Client: The target is an MmcQ/YjbR family DNA-binding protein from Parvularculaceae.

Target sequence: MQSPGANGRNCGLATPALEKPMPSKRLLAAQEKLRRYGLTLPEAFEDHPWGHIALKVRKKAFVFLSGTEFHEGKLRITVKLPRSGEIVKETLPYVEAAGYGLGRSGWITARFAPKDRIDIAMLCDWIDQSYVAIAPKKLGALVAAHRRGES

Starting binder sequence: QKLLASLSAEMKKQYEKMQKKLQKYQKKYMASLASGGSSSDTEEAEDTFAELSVEFEFFMEKLEDL

Here is the predicted structure of the unmutated complex.
């Protein structure tokens, strides 16, 4: 039963046409981890196309994130996976091709709802792969060599 | 499309500019493939097109919020 006195301030206000829900704290925290990780890569910097996040190196984007604009309340990450992009699209239900289906580009988008499991370590590996694919070869080689030296 | 009919003149101009840029880089990619160009030239055109495509998608999402 709805309480008739639950809101004594119903007088006279027009409701906004639509309200966007606040993004999940869990998704915001995941985004911040991914953003911070991408910014540790050589010469990485952040840009904000239309309220989203683009992480770039030498004017080329290697990661896109939702920023403040969570479409349908989901966290979006878009990266270039030249080798694993096709199998990732085929095997992971939250992944689709990005960039209007430019064939075998390797650009993919993953979208996570607030309750989805988010494998941050895997996504950071995706960020590394995308960086290596996009950055000038000498910068990419630094990232690839560092990853091998840590194992 | 239906969304275009509701846009202001300024937003329609922005839409058309972004569409033209997308078409330019898609055309460059196709030309690189047709000429037997190096894989690096093809990759660069492809990556630029992908970046523009994502930014266009962001623009379209922004329009849906207006």
């Amino acid at each position: 039963m709805q309480s008739p006195g639950a809101n004594g301030r119903n007088c006279g206000l027009a409701t906004p046409a639509l309200e966007k829900p606040m993004p999940s704290k869990r998704l915001l925290a995941a985004q911040e981890k991914l953003r911070r990780y991408g910014l540790t890569l050589p010469e990485a910097f952040e840009d904000h196309p239309w309220g989203h996040i683009a992480l770039k190196v030498r004017k080329k984007a290697f990661v896109f994130l939702s920023g403040t604009e969570f479409h349908e309340g989901k966290l979006r990450i878009t990266v270039k996976l030249p080798r694993s992009g096709e199998i990732v699209k085929e095997t992971l239900p939250y992944v689709e091709a990005a960039g209007y289906g430019l064939g075998r580009s390797g650009w993919i988008t993953a979208r996570f709802a607030p309750k989805d499991r988010i494998d941050i370590a895997m996504l950071c590996d995706w960020i590394d792969q995308s960086y290596v694919a996009i950055a000038p070869k000498k910068l990419g080689a630094l990232v690839a060599a560092h990853r091998r030296g840590e194992s | 499309q239906k969304l275009l009919a509701s846009l202001s003149a300024e937003m329609k101009k922005q839409y058309e500019k972004m569409q033209k840029k997308l078409q330019k880089y898609q055309k460059k990619y196709m030309a690189s493939l047709a000429s037997g160009g190096s894989s690096s030239d093809t990759e660069e055109a492809e990556d630029t097109f992908a970046e523009l495509s994502v930014e266009f998608e962001f623009f379209m999402e922004k329009l849906e919020d207006l």

Consultant: Nothing here is measured; every structure and outcome comes from a computational prediction.

Client: The first mutant has L22->V, A50->M, F58->V and K62->R. Binder L22 has no stable contact, A50 touches target W107, F58 lies against target P49, W50, H52, F64 and R76, and K62 pairs with target E69. What happens?

Consultant: Predicted affinity increases, and this becomes the parent, the design that further changes build on. The binder shifts, with V22 reaching target Y100 and M50 covering target F64, L102 and W107. V58 touches only target H52, while R62 keeps the salt bridge and hydrogen-bonds to the target's W50 backbone. Methionine may fill a hydrophobic patch better than alanine, but no single change can take the credit.

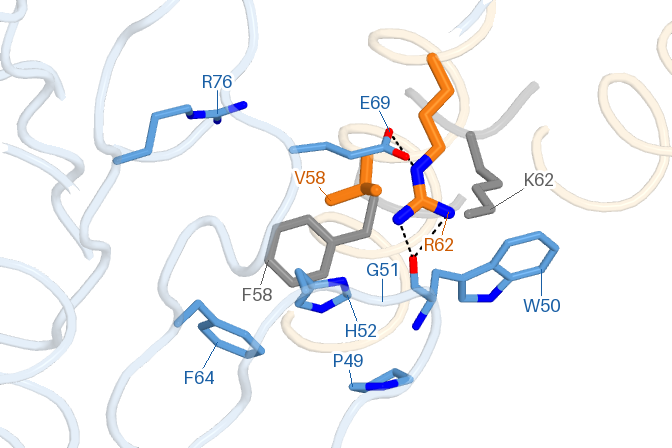
F58->V and K62->R near target W50, H52 and E69, with old side chains gray, new ones orange and target residues blue. Dashes in these pictures mark polar contacts in a single prediction; the text follows the consensus of the predictions, so the two can differ.

Client: What about F49->H? That phenylalanine rests on target Y100 and L102.

Consultant: The mutant is predicted to bind more tightly and becomes the parent. H49 still touches target L102 and adds a hydrogen bond to the Y100 backbone, while binder Y29 and M30 gain contacts with target G101 and R104. Histidine probably suits this loop because its ring can both pack and bond.

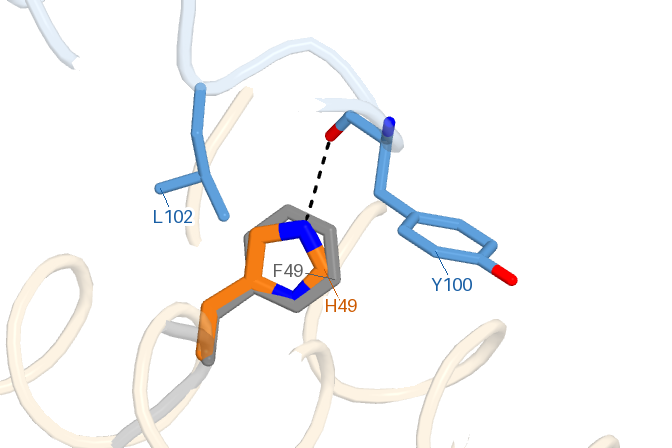
F49->H beside target Y100 and L102.

Client: Binder V54 sits against target H52 and F64. How does V54->S fare?

Consultant: Computed binding goes down sharply. Serine still reaches target F64 but loses H52, and binder Q26 loses its bond to the target's Y100 backbone. A small polar side chain likely covers these rings less well than valine's methyl groups.

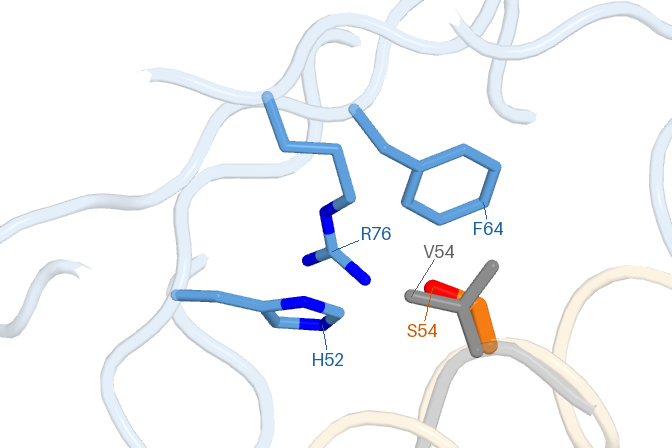
V54->S with target H52, F64 and R76.

Client: And F56->Y with F59->Q? The old rings touch target Y100 and W50, respectively.

Consultant: Predicted affinity is lower. Y56 stays on target Y100, but Q59 only grazes target W50, which also loses binder M18. Uncovering the tryptophan is a plausible cost, though the added hydroxyl at 56 may contribute.

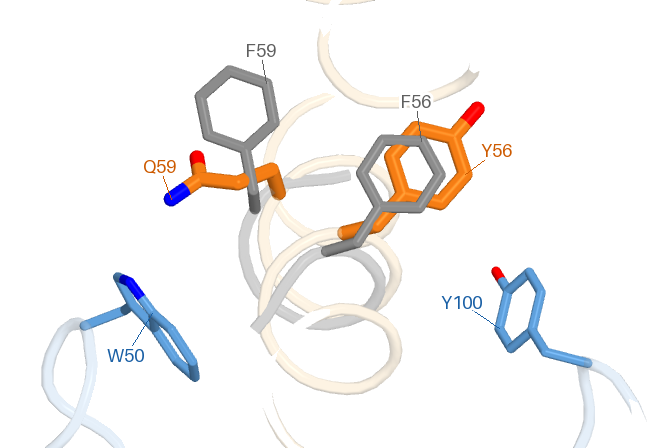
F56->Y and F59->Q with target Y100 and W50.

Client: Next is V58->Q with E64->Y. Binder V58 touches target H52, and E64 hydrogen-bonds to target H71.

Consultant: The predicted effect is strongly negative. Q58 keeps its contact and even bonds to target H52, but Y64 finds no lasting partner, and binder E46 loses its bond to target S105. Those losses may outweigh the new bond.

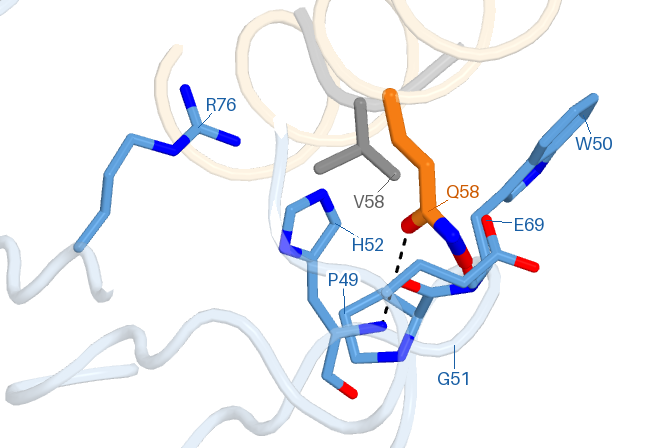
V58->Q among target W50, H52, E69 and R76.

Client: Take E43->Y, H49->F, V58->W and R62->W together. In the parent, E43 pairs with target K60, V58 touches target H52, and H49 and R62 bond to the target backbone at Y100 and W50.

Consultant: Predicted affinity decreases greatly. W58 spreads across the target's strand surface and bonds to T78, and W62 keeps the backbone bond. However, the salt bridge at 43 and the bond at 49 vanish, and the binder shifts, taking V22 and Q26 off target Y100. Extra packing apparently cannot make up for that.

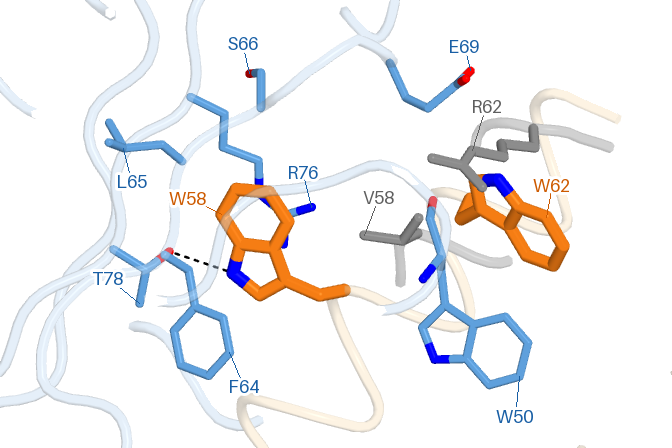
V58->W and R62->W with target W50, F64, E69 and T78.

Client: What do E51->R and M60->K do? Binder E51 forms a salt bridge with target K56, and M60 just brushes target Y100.

Consultant: Computed binding is about the same, so the parent stays. R51 has no consistent partner, while the new lysine bonds to target Y100. Either the salt bridge matters little or the gains and losses cancel.

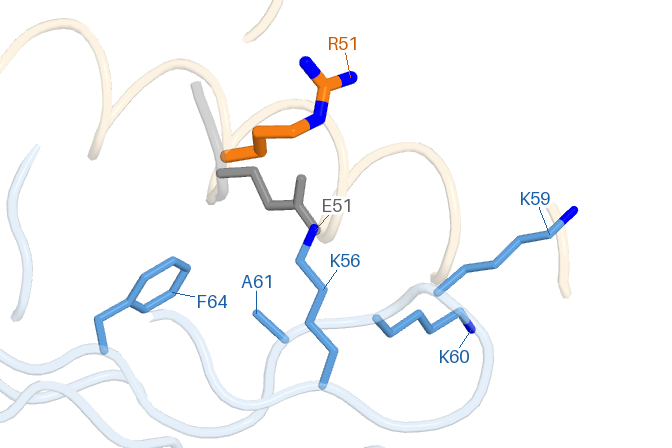
E51->R near target K56, K59 and K60.

Client: Binder M18 lies on target W50, and R62 bonds to that residue's backbone. What comes of M18->H with R62->V?

Consultant: This mutant is predicted to bind far more weakly. It has no reliable placement on the target, so its contacts cannot be read. Valine's side chain cannot make arginine's bond and histidine is more polar than methionine, so either could loosen the hold on target W50.

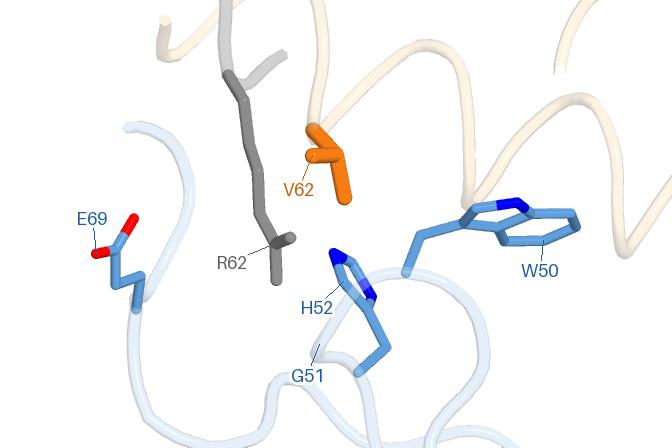
R62->V with target W50, G51, H52 and E69.

Client: Now Y29->H, E43->F, D47->M and H49->F. Binder Y29 bonds to target G101 and S105, E43 and D47 both meet target K60, and H49 bonds to the target's Y100 backbone.

Consultant: Predicted affinity is much lower. The binder moves, leaving H29 and F43 without stable contacts, M47 skimming target K80, and F49 on target L102 alone. Several polar anchors go at once, so their individual roles are unclear.

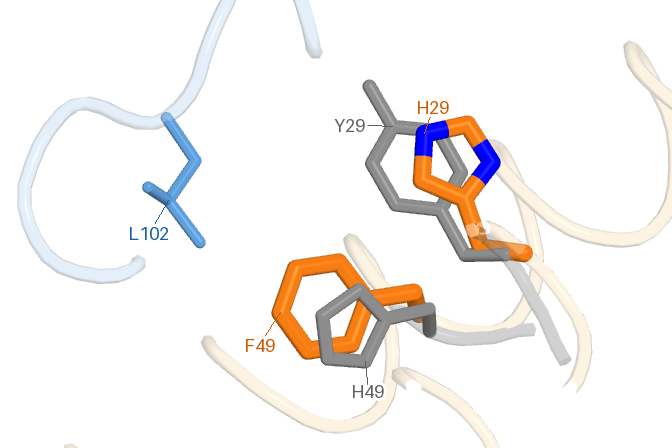
Y29->H and H49->F near target L102, with the old binder laid onto the new pose.

Client: How about Y29->W with V54->P? Besides its hydrogen bonds, Y29 leans on target G101 and L102, while V54 covers target H52 and F64.

Consultant: There is a large decrease in predicted affinity, and no dependable bound arrangement emerges. Proline lacks the backbone NH that a helix needs and may distort the binder's second helix. Tryptophan also lacks tyrosine's hydroxyl, so either change could be responsible.

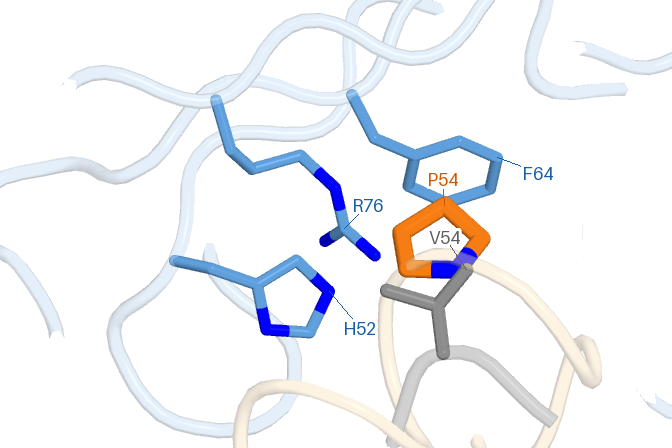
V54->P laid onto the parent's pose, near target H52, F64 and R76.

Client: Another mutant carries D47->I, E51->Y, M60->Y and E64->D. In that order, the old residues touch target K60, pair with K56, graze Y100 and bond to H71.

Consultant: Computed binding goes down a long way. The binder's position is too uncertain for contacts to explain why.

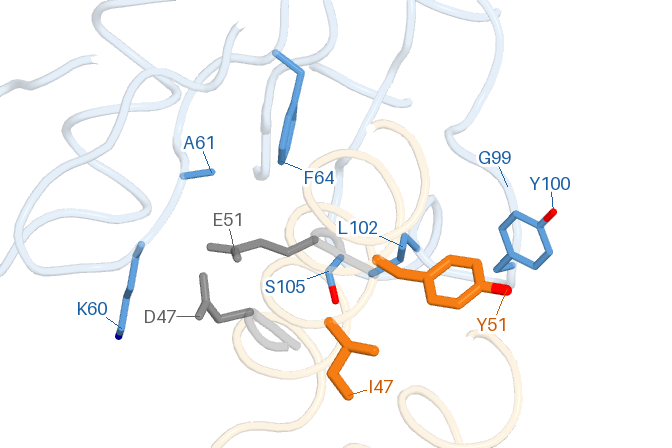
E51->Y and D47->I laid onto the parent's pose, near target K60, A61 and F64.

Client: What does E43->F do alone? The glutamate forms a salt bridge with target K60.

Consultant: By itself, it has a strongly negative predicted effect. F43 makes no lasting contact, the binder shifts, and its V22 and Q26 leave target Y100. The same losses accompany the earlier mutants with an aromatic residue at 43, suggesting that this charge pair helps align the whole binder.

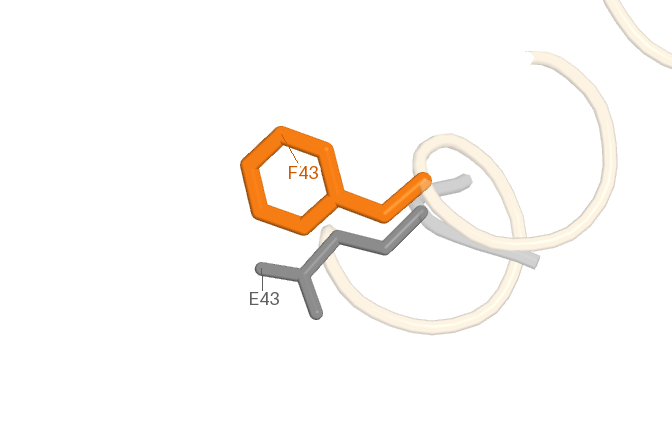
E43->F, with the old binder laid onto the new pose and no target residue close enough to draw.

Client: And F56->L, where the binder's ring lies against target Y100?

Consultant: Predicted affinity decreases steeply. Leucine hardly reaches target Y100, and binder Q26 loses its hold there too. Being hydrophobic seems insufficient: tyrosine at 56 keeps this contact, so the reach and flat face of a ring probably matter.

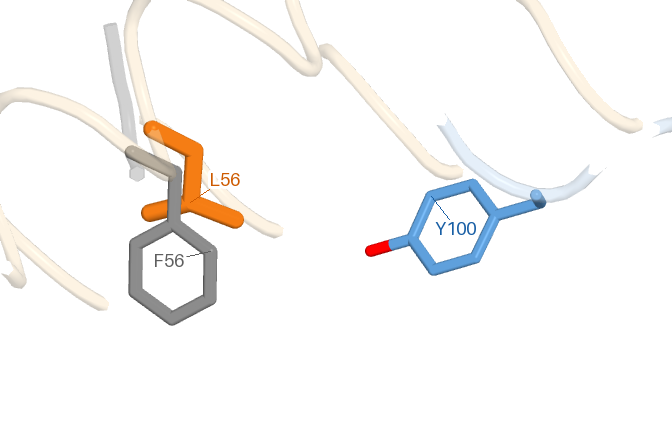
F56->L beside target Y100.

Client: Consider E43->R, E46->A, E55->A and V58->T. Binder E43 pairs with target K60, and E46 with target K80 while bonding to S105 and W107. E55 touches target P49 and W50, and V58 touches target H52.

Consultant: Much weaker binding is predicted, with no trustworthy placement. Arginine would bring a positive charge near target K60, and alanine cannot make the polar contacts of binder E46. Both are plausible costs, but neither is isolated.

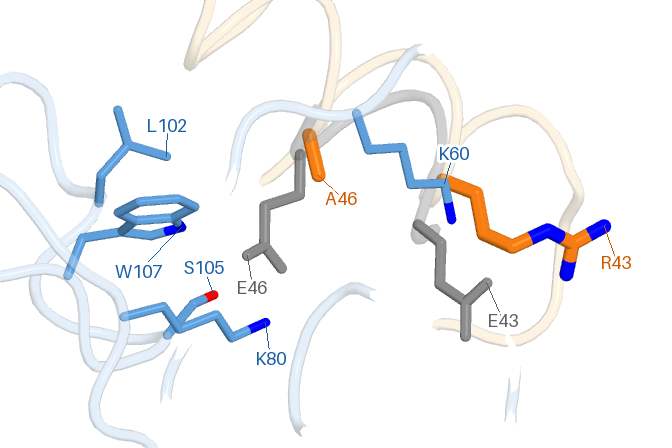
E46->A and E43->R laid onto the parent's pose, near target K60, K80, S105 and W107.

Client: What about Y29->L alone? The tyrosine bonds to target G101 and S105 and rests on L102.

Consultant: Predicted affinity is far lower. Leucine finds no stable partner, and the binder shifts, again pulling V22 and Q26 from target Y100. The histidine and tryptophan mutants also fare poorly, which fits a need for tyrosine's particular reach and hydroxyl.

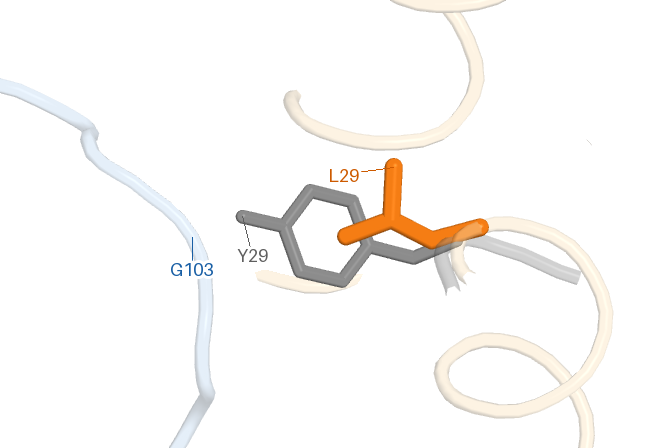
Y29->L near target G103, with the old binder laid onto the new pose.

Client: Here are E51->D, E55->H, R62->Q and D65->N. Binder E51 pairs with target K56, E55 touches target P49 and W50, R62 bonds to the target's W50 backbone, and D65 bonds to target H71.

Consultant: Together they send computed binding sharply down. H55 still touches target W50, but the other three lose steady contact. Binder M18 and V54 also come off target W50 and H52, so this end of the interface probably loosens as a whole.

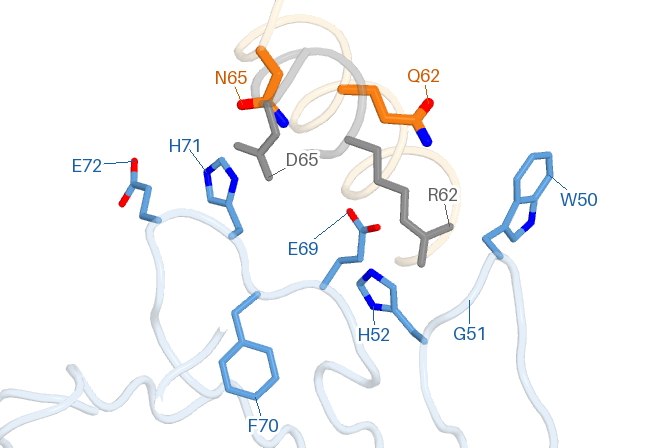
R62->Q and D65->N with target W50, E69 and H71.

Client: How does D47->S with E51->D fare? Binder D47 lies against target K60, and E51 pairs with target K56.

Consultant: Predicted affinity is higher, making this the new parent. S47 still touches target K60, while D51 gives up the salt bridge and only brushes target A61 and F64. Binder Y29 also loses its bonds to the target backbone, so the contacts do not explain the gain. They do suggest that the bridge to target K56 is dispensable.

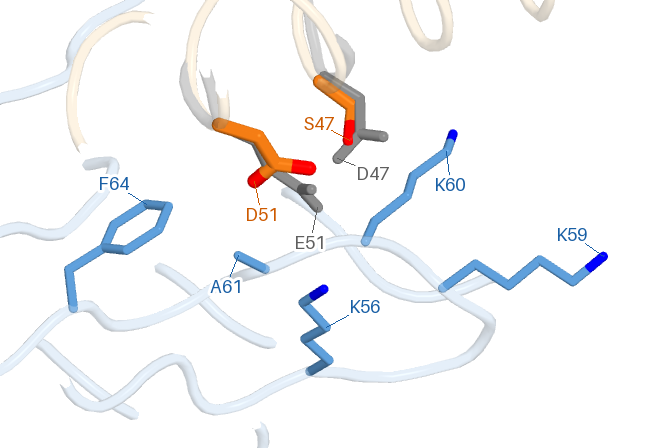
E51->D and D47->S near target K56, K60, A61 and F64.

Client: Then Q14->K, E43->L, F59->W and E61->A? Binder Q14 and F59 touch target W50, E43 pairs with target K60, and E61 rests on target H71.

Consultant: The predicted effect is negative and large, and the binder has no well-defined position. Losing the charge at 43 fits the earlier results, though the other changes may add to the cost.

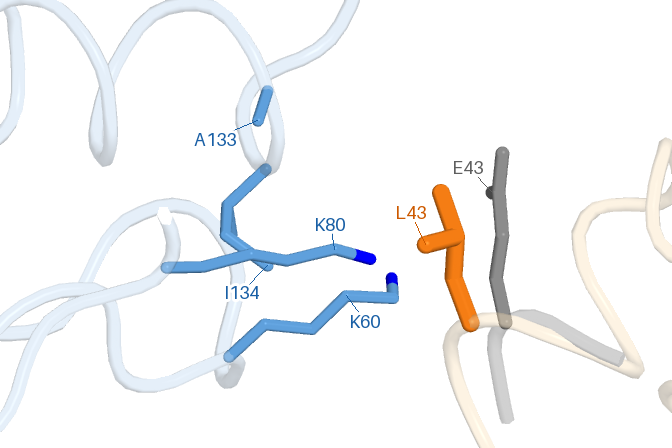
E43->L with target K60, K80, A133 and I134.

Client: What of M50->I with M60->V? Binder M50 covers target F64, L102 and W107, and M60 lightly touches target Y100.

Consultant: Predicted affinity is essentially unchanged, and the parent is kept. I50 reaches the same target residues, while V60 has no regular contact. The patch appears to accept either hydrophobic side chain, and binder position 60 seems to contribute little.

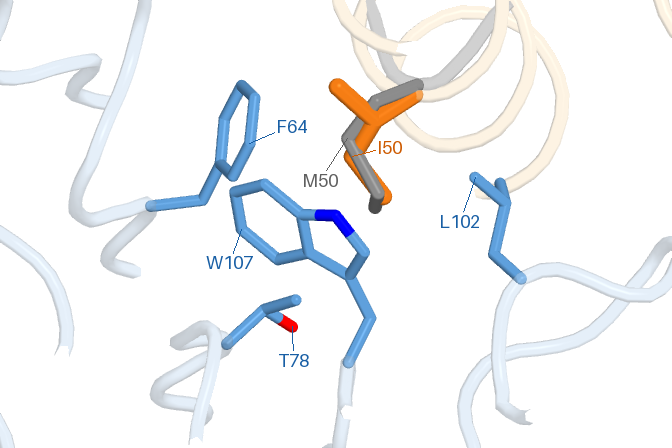
M50->I among target F64, T78, L102 and W107.

Client: Which design comes out best overall?

Consultant: The one carrying L22->V, D47->S, F49->H, A50->M, E51->D, F58->V and K62->R. It is predicted to bind far more tightly than the starting binder, and its interface is modelled with confidence.

Final sequence: QKLLASLSAEMKKQYEKMQKKVQKYQKKYMASLASGGSSSDTEEAESTHMDLSVEFEVFMERLEDL

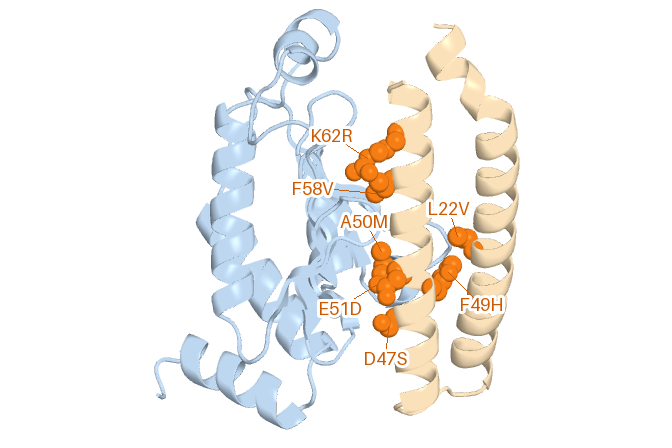
The whole final complex, with the target pale blue, the binder pale orange and side chains that differ from the start as orange spheres.

Client: So what does this target want from a binder?

Consultant: The predictions favor a firm hold on the target's stretch from Y100 to S105. Single changes support tyrosine at binder position 29, histidine at 49 and phenylalanine at 56, and binder V22 and Q26 also sit against target Y100. They likewise support glutamate at 43, facing target K60, and valine at 54, on target H52 and F64.

Evidence from combined changes is less direct. It favors methionine or isoleucine at binder position 50 for the target's F64, L102 and W107 patch, glutamate at 46 for target K80, and a compact valine at 58. It also supports keeping binder M18, F59 and R62 around target W50, and E64 and D65 beside target H71. Binder positions 47, 51 and 60 allow some variety.

The changes to avoid are removing the acid at 43, putting serine or probably proline at 54, and trading the rings at 29 or 56 for leucine. Bulkier residues that add contacts are not favored when the binder's grip on target Y100 slips along with them.